Engineer: The target is a GIY-YIG nuclease family protein from Lachnospiraceae, possibly just one domain of it: MTVKKFERRRVHCTDFSGVYVLHNCKNKKNYVGQSQRVMKRVNDHLTGHGCRDVYRDYKNGDKFYIHTIPFKGSGYRSLNALERDNIAKYSGYTRGYNKTKGNIG

The starting nanobody, numbered sequentially along its chain, is: QVQLQESGGGLVQAGGSLRLSCAASGSIFSIIVMGWYRQAPGKQRELVAHSFDDGDTNYADSVKGRFTISRDNAKNTVYLQMNSLKPEDTAVYYCNALVRLRSGPYRDYWGQGTQVTVSS

This is the structural model for those sequences.
């Protein structure tokens, strides 16, 4: 979803546990993270309370696309496993904003 | 796999118009973003325009009011209508698409580029 759609859904949707992907549509970099409250955590990034490099690019006018992956029904044993797999799938560490390959667990 | 095929580039006089097309083909579940980048010799590639799957659009300031992006979702095709062309618009124009595959993450795909040359 675009940031515009995210802001509308955040007001009307119940928050959830899962993984999120923040895609910078300009430079094609991804940030992948996890939270017990995915919608709140994505808002933290967009308001300067998360990844510094994501917020810098967002404030500079780069357009972001947001993808969320609920933990419930994912088939993964843990949020750490779901996050680590998606950091790899989305190249979050190798070519993105992530500083690590994720947590073990 | 996904392939992007560009067309519509060429030589045009300043003040003229040109329309670029880019068709996406392959194993596509949905196309999230389609757009155009350009690169002039000796310069970095820059965003020209994006069209999002919700109908939202984004333009570089240098082309706003002169260029119009549109897309045909039934054909997985994006268009760039370029009006009031200037010599500084001379570049190779690259199609880009952010594609959701049927069983995986979304990926960025790029076309091979089409040359646009604007003569004074």
């Amino acid at each position: 979803m675009t940031v515009k759609k995210f802001e509308r859904r955040r007001v009307h949707c119940t928050d959830f546990s899962g993984v999120y992907v923040l895609h910078n549509c300009k430079n094609k970099k991804n940030y992948v993270g996890q939270s017990q409250r995915v919608m709140k955590r994505v808002n933290d990034h967009l308001t300067g309370h998360g990844c510094r490099d994501v917020y810098r690019d967002y404030k500079n006018g780069d357009k972001f696309y947001i993808h969320t992956i609920p933990f419930k029904g994912s088939g993964y044993r843990s949020l750490n496993a779901l996050e680590r797999d998606n950091i790899a799938k989305y190249s979050g560490y190798t070519r993105g904003y992530n500083k690590t390959k994720g947590n073990i667990g | 796999q996904v392939q992007l095929q560009e067309s519509g580039g060429g030589l045009v006089q300043a003040g003229g118009s040109l329309r670029l097309s880019c068709a996406a083909s392959g194993s596509i579940f949905s196309i999230i973003v389609m757009g155009w980048y350009r690169q002039a010799p000796g310069k970095q590639r820059e965003l020209v325009a994006h069209s999002f799957d919700d109908g939202d659009t984004n333009y570089a300031d240098s082309v706003k009011g002169r260029f119009t992006i549109s897309r045909d979702n039934a054909k997985n095709t994006v268009y760039l209508q370029m009006n009031s062309l200037k010599p500084e618009d001379t570049a190779v124009y690259y199609c880009n698409a952010l594609v959701r595959l049927r069983s995986g993450p979304y990926r960025d795909y790029w076309g091979q580029g089409t040359q646009v040359t604007v003569s004074s």

Analyst: The structures and binding outcomes here are all predictions, with no measurements behind them.

Engineer: Would replacing the binder's tyrosine 106 with methionine, in CDR3, make it bind better or worse?

Analyst: Better, by prediction, so this becomes the working design. Tyr106 rests against the target's His23, His67 and Tyr90. Met106 trades His23 for Tyr65 and adds a backbone hydrogen bond to Tyr90, while the binder's His50 gains one to the target's Cys25 backbone. A flexible, nonpolar chain may settle more easily among these rings.

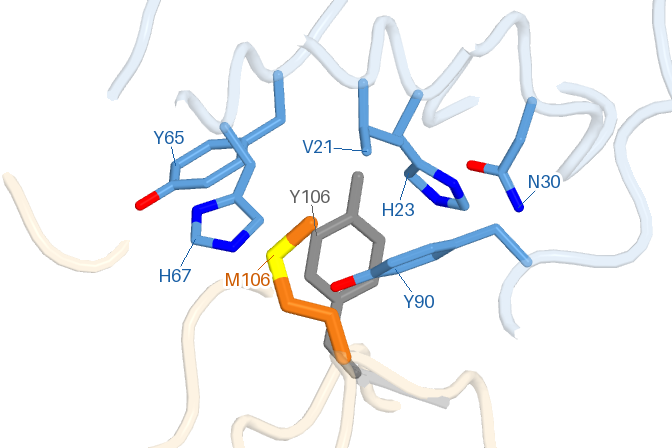
Tyrosine 106 to methionine near the target's His23, Tyr65, His67 and Tyr90, with the old side chain gray, the new one orange and target residues blue. These views use one predicted model apiece and draw its polar contacts as dashes; some don't hold up in repeat predictions, and the text doesn't count them.

Engineer: Hypothetically, would methionine 106 to tryptophan, plus aspartate 108 to asparagine in CDR3, help or hurt?

Analyst: Neither, in the predictions, so Met106 and Asp108 stay. Trp106 adds the target's His23 but lacks the backbone bond to Tyr90. Asn108 hydrogen-bonds to the target's Lys28, giving up aspartate's salt bridge there and its bond to His23. The binder's Asp53 also bonds to the target's Tyr65, so gains and losses may cancel.

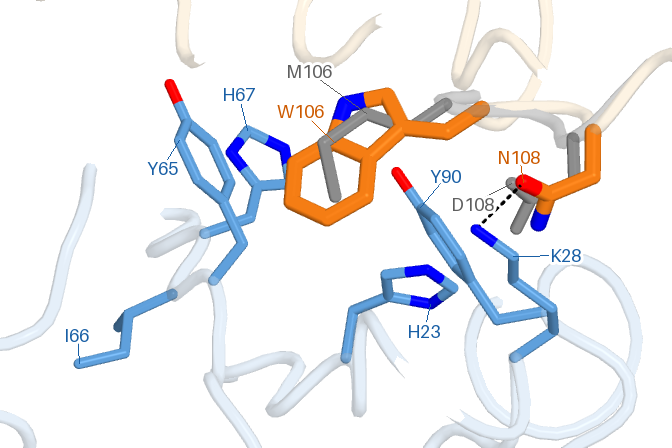
Methionine 106 to tryptophan and aspartate 108 to asparagine, with the target's His23, Lys28, Tyr65, His67 and Tyr90.

Engineer: Is leucine 98 to proline, also in CDR3, expected to keep, gain or lose binding?

Analyst: It is expected to lose a great deal, and is dropped. Leu98 lies against the target's His23, whereas the proline variant has no reliable modelled placement. Proline restricts the backbone and lacks an amide hydrogen, which could distort the base of the loop.

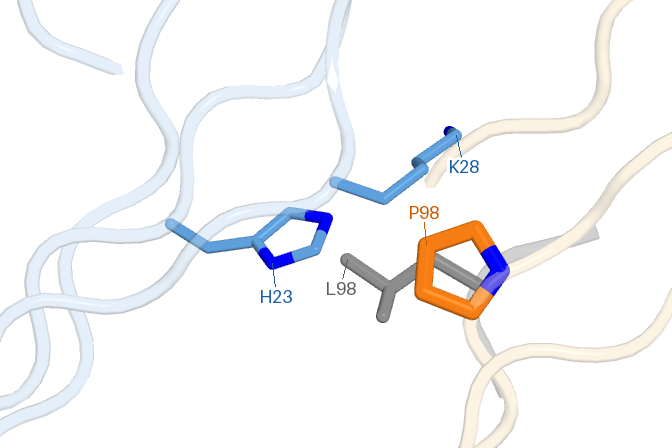
Leucine 98 to proline, overlaid on the earlier design's pose, beside the target's His23 and Lys28.

Engineer: Would phenylalanine 52 to methionine, in CDR2, bind better or worse than the working design?

Analyst: Better, as modelled, and it carries forward. Phe52 touches the target's Cys25 and Lys63; Met52 keeps only Cys25. The binder's Val33 now reaches Cys25, and its His50 exchanges the backbone bond for contact with Lys63, though its Asn58 and Pro105 lose contacts. Perhaps the slimmer chain lets its neighbours settle, but the contacts give no clear explanation.

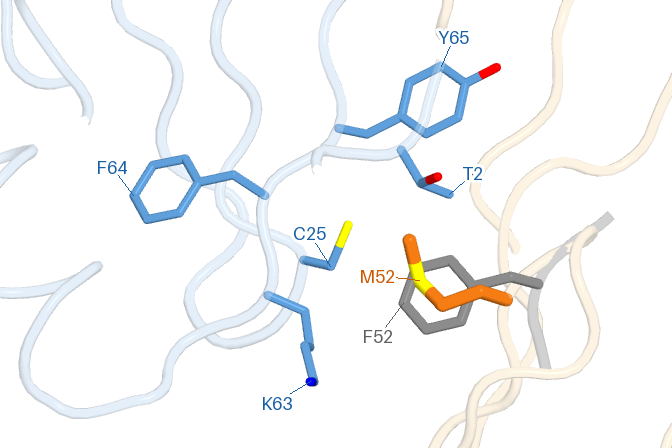
Phenylalanine 52 to methionine near the target's Thr2, Cys25, Lys63 and Tyr65.

Engineer: What if we take methionine 106 back to tyrosine?

Analyst: Predicted binding is worse, so methionine stays. Tyrosine regains the target's His23 but loses Val21 and the backbone bond to Tyr90. The preference for methionine over tyrosine thus holds with either residue at binder position 52.

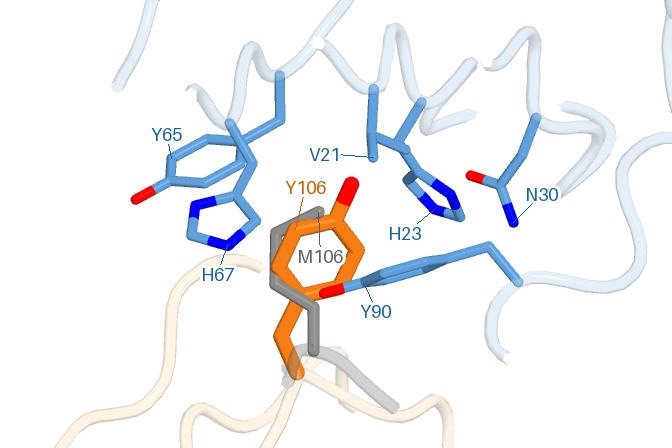
Methionine 106 to tyrosine among the target's Val21, His23, Tyr65, His67 and Tyr90.

Engineer: How should histidine 50 to valine in CDR2, with asparagine 96 to aspartate in CDR3, affect binding?

Analyst: The pair is predicted to lose binding and is set aside. Val50 lacks histidine's contact with the target's Lys63. Asp96 turns a hydrogen bond to the target's Lys28 into a salt bridge, but the binder's Tyr37 loses its bond to the Lys26 backbone, and its Asp108 stops lying against Lys28. Either replacement could be responsible.

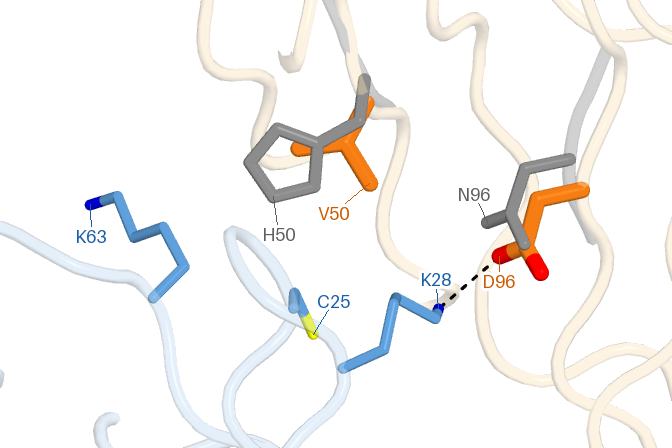
Histidine 50 to valine and asparagine 96 to aspartate, with the target's Cys25, Lys28 and Lys63.

Engineer: Would leucine 98 to valine, with proline 105 to leucine in CDR3, bind better or worse?

Analyst: Worse than the working design, by prediction, so neither is adopted. Val98 keeps the target's His23 and adds Lys28, and Leu105 sits against its Lys89 and Tyr90, which proline only grazes. However, the binder's Asp108 loses its salt bridge to Lys28. That may outweigh the added contacts, though the two replacements cannot be separated.

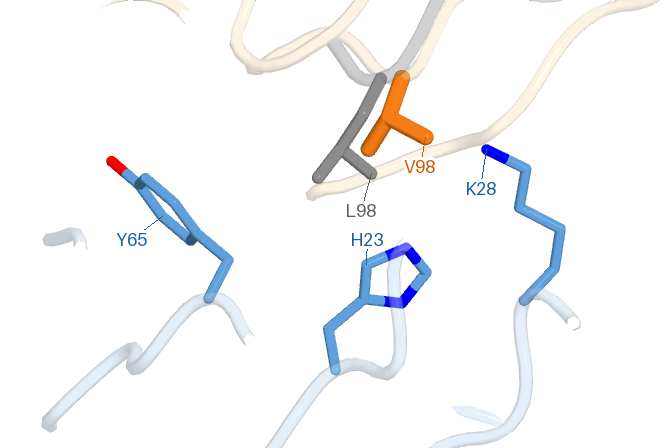
Leucine 98 to valine near the target's His23, Lys28 and Tyr65.

Engineer: Would leucine 98 to tyrosine, on its own, help or hurt?

Analyst: It is predicted to help, and joins the working design. Like leucine, Tyr98 lies against the target's His23, where a flat ring may fit more snugly. Along the loop, Pro105 gains contact with the target's Tyr90 as Met106 gives up its packing there, and Arg107 bonds to the target's Lys89 backbone.

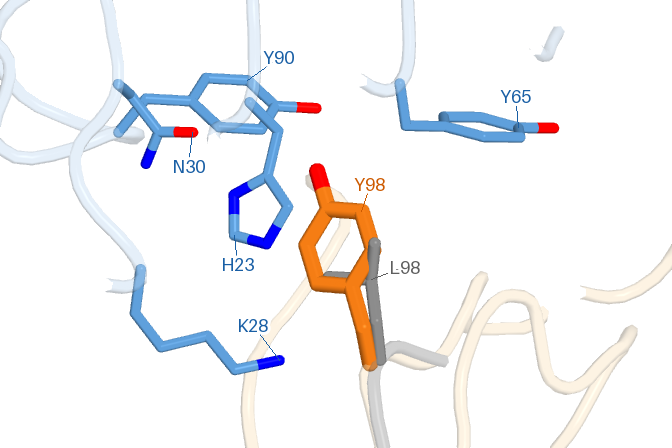
Leucine 98 to tyrosine beside the target's His23, Lys28, Asn30, Tyr65 and Tyr90.

Engineer: Is proline 105 to tyrosine expected to keep, gain or lose binding?

Analyst: It is expected to keep it, so proline remains. Pro105 touches the target's Lys89 and Tyr90. Tyr105 touches only Lys89 and hydrogen-bonds to it, while the binder's Arg107 loses its bond to that residue's backbone. It looks like an even trade.

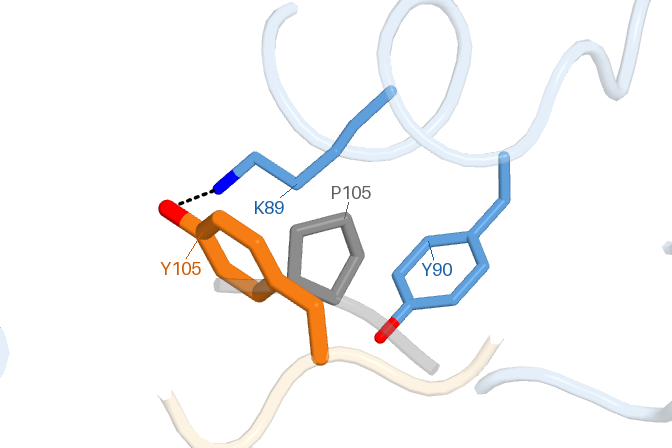
Proline 105 to tyrosine beside the target's Lys89 and Tyr90.

Engineer: Would arginine 107 to valine, in CDR3, bind better or worse?

Analyst: About the same, as modelled, and it is not taken up. Arginine's hydrogen bond to the target's Lys89 backbone disappears, and valine makes no lasting contact. That bond apparently contributes little.

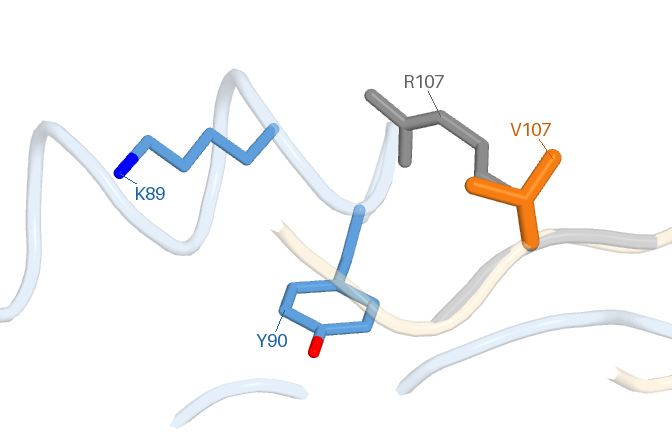
Arginine 107 to valine near the target's Lys89 and Tyr90.

Engineer: And would arginine 107 to lysine help or hurt?

Analyst: Neither, by prediction, so arginine stays. Lysine keeps the positive charge but also misses the target's Lys89 backbone. Together with valine, this suggests that neither the charge nor the bond is essential.

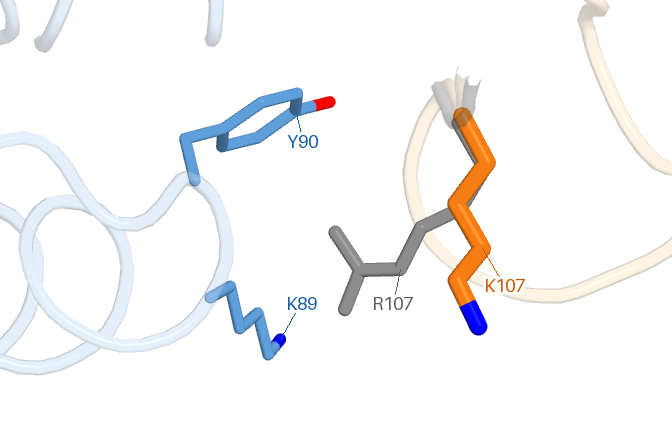
Arginine 107 to lysine near the target's Lys89 and Tyr90.

Engineer: What should we expect from tyrosine 98 to lysine?

Analyst: A large predicted loss, so Tyr98 is retained. Tyrosine rests on the target's His23, but with lysine the complex cannot be modelled with confidence. A positive charge near the target's Lys28, in a spot that accepts uncharged leucine and tyrosine, is plausibly unwelcome.

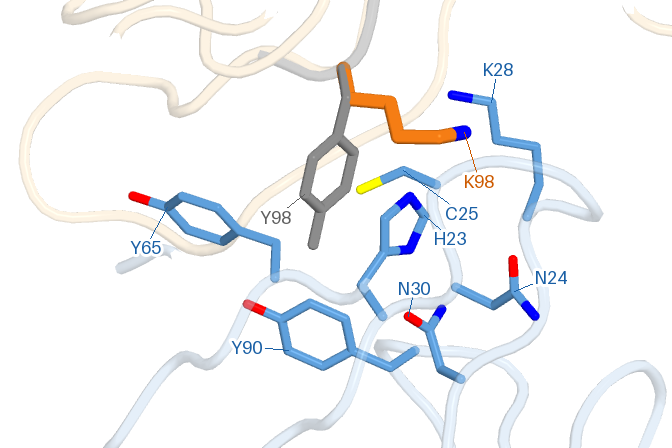
Tyrosine 98 to lysine, overlaid on the earlier design's pose, near the target's His23, Lys28 and Tyr65.

Engineer: Would isoleucine 32 to proline in CDR1, with proline 105 to leucine, bind better or worse?

Analyst: Better, in the predictions, and both carry forward. Pro32 keeps the contact with the target's Tyr65, and Leu105 keeps those with Lys89 and Tyr90. The gains lie elsewhere: the binder's Met52 reaches the target's Thr2, its Arg100 hydrogen-bonds to His67, and its Met106 packs against Tyr90 again. The loops may be seated better, but neither replacement can be credited alone.

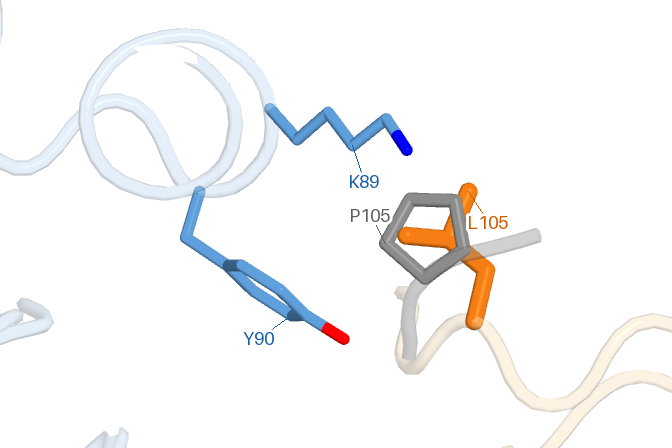
Proline 105 to leucine beside the target's Lys89 and Tyr90.

Engineer: Would methionine 106 to leucine make the binder worse or better?

Analyst: Neither, as computed, so methionine remains. Leu106 still touches the target's His67 and Tyr90 and keeps the backbone bond. It lets go of Tyr65, and the binder's Arg100 loses its bond to His67, with little apparent cost. Another aliphatic chain seems able to serve here.

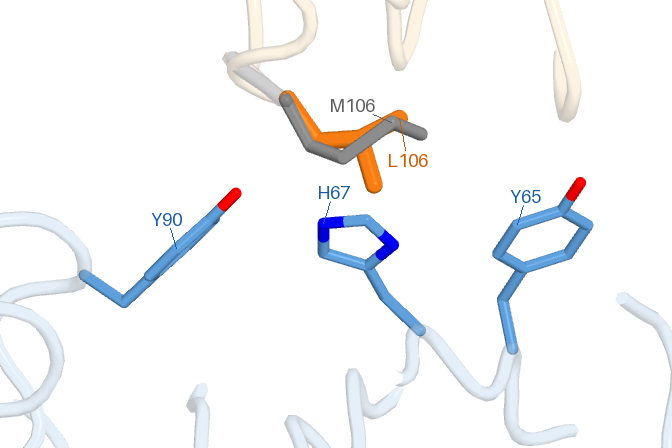
Methionine 106 to leucine among the target's Tyr65, His67 and Tyr90.

Engineer: Is aspartate 53 to tyrosine, in CDR2, expected to keep, gain or lose binding?

Analyst: It is expected to keep it, and is left out. Asp53 only brushes the target's Thr2 and Tyr65, and Tyr53 finds no stable partner. The binder's Met52 and Asp54 both release Thr2, which suggests that this edge matters little.

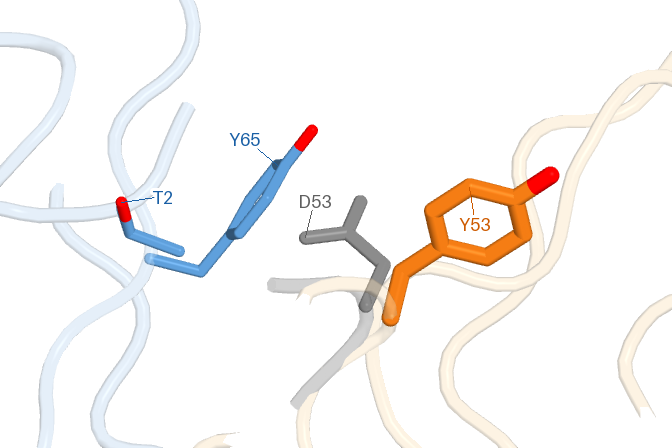
Aspartate 53 to tyrosine near the target's Thr2 and Tyr65.

Engineer: Would aspartate 54 to glutamate, also in CDR2, bind better or worse?

Analyst: About the same, by prediction, so aspartate stays. The longer Glu54 keeps the hydrogen bond to the target's Thr2 and adds a salt bridge to Lys5. That may be offset by the binder's Asp56 losing its bridge to the target's Lys63, and its Met52 leaving Cys25.

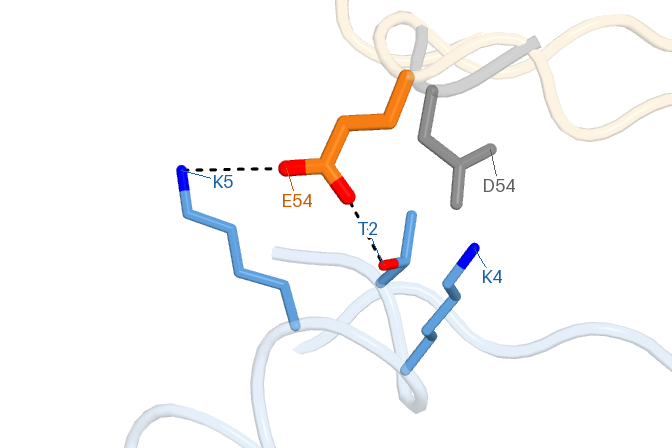
Aspartate 54 to glutamate beside the target's Thr2, Lys4 and Lys5.

Engineer: Which design comes out best overall?

Analyst: The one carrying Pro32, Met52, Tyr98, Leu105 and Met106. It has a confidently modelled interface and is predicted to bind far better than the start: QVQLQESGGGLVQAGGSLRLSCAASGSIFSIPVMGWYRQAPGKQRELVAHSMDDGDTNYADSVKGRFTISRDNAKNTVYLQMNSLKPEDTAVYYCNAYVRLRSGLMRDYWGQGTQVTVSS

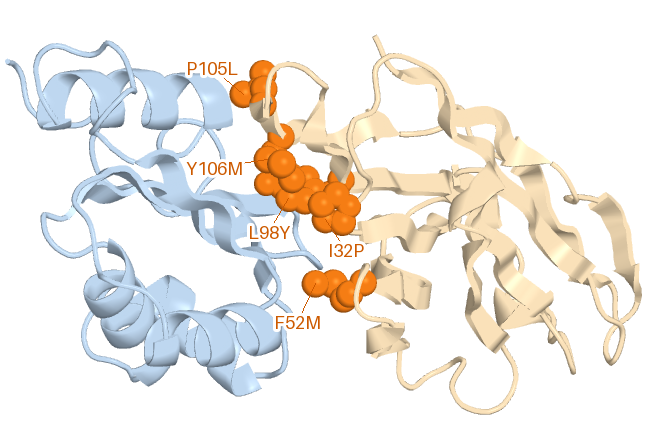
The whole final complex, with the target pale blue, the binder pale orange and the side chains that differ from the start as orange spheres.

Engineer: So what does this target want from a binder?

Analyst: The predictions favor covering the target's His23, Tyr65, His67 and Tyr90 with uncharged, largely hydrophobic side chains. On the binder, that means tyrosine at 98 and methionine or leucine at 106. Methionine at 52 suits the target's Cys25, and Pro32 with Leu105 is favored as a pair.

Around that patch, the best model pairs the binder's Asn96 and Asp108 with the target's Lys28, its His50 and Asp56 with Lys63, and its framework Tyr37 with the Cys25 and Lys26 backbone. Binder positions 53, 54 and 107 tolerate the replacements tried, without predicted gain.

Above all, the predictions argue against proline or lysine at binder position 98. They also disfavor tyrosine at 106, Val50 combined with Asp96, and Val98 combined with Leu105.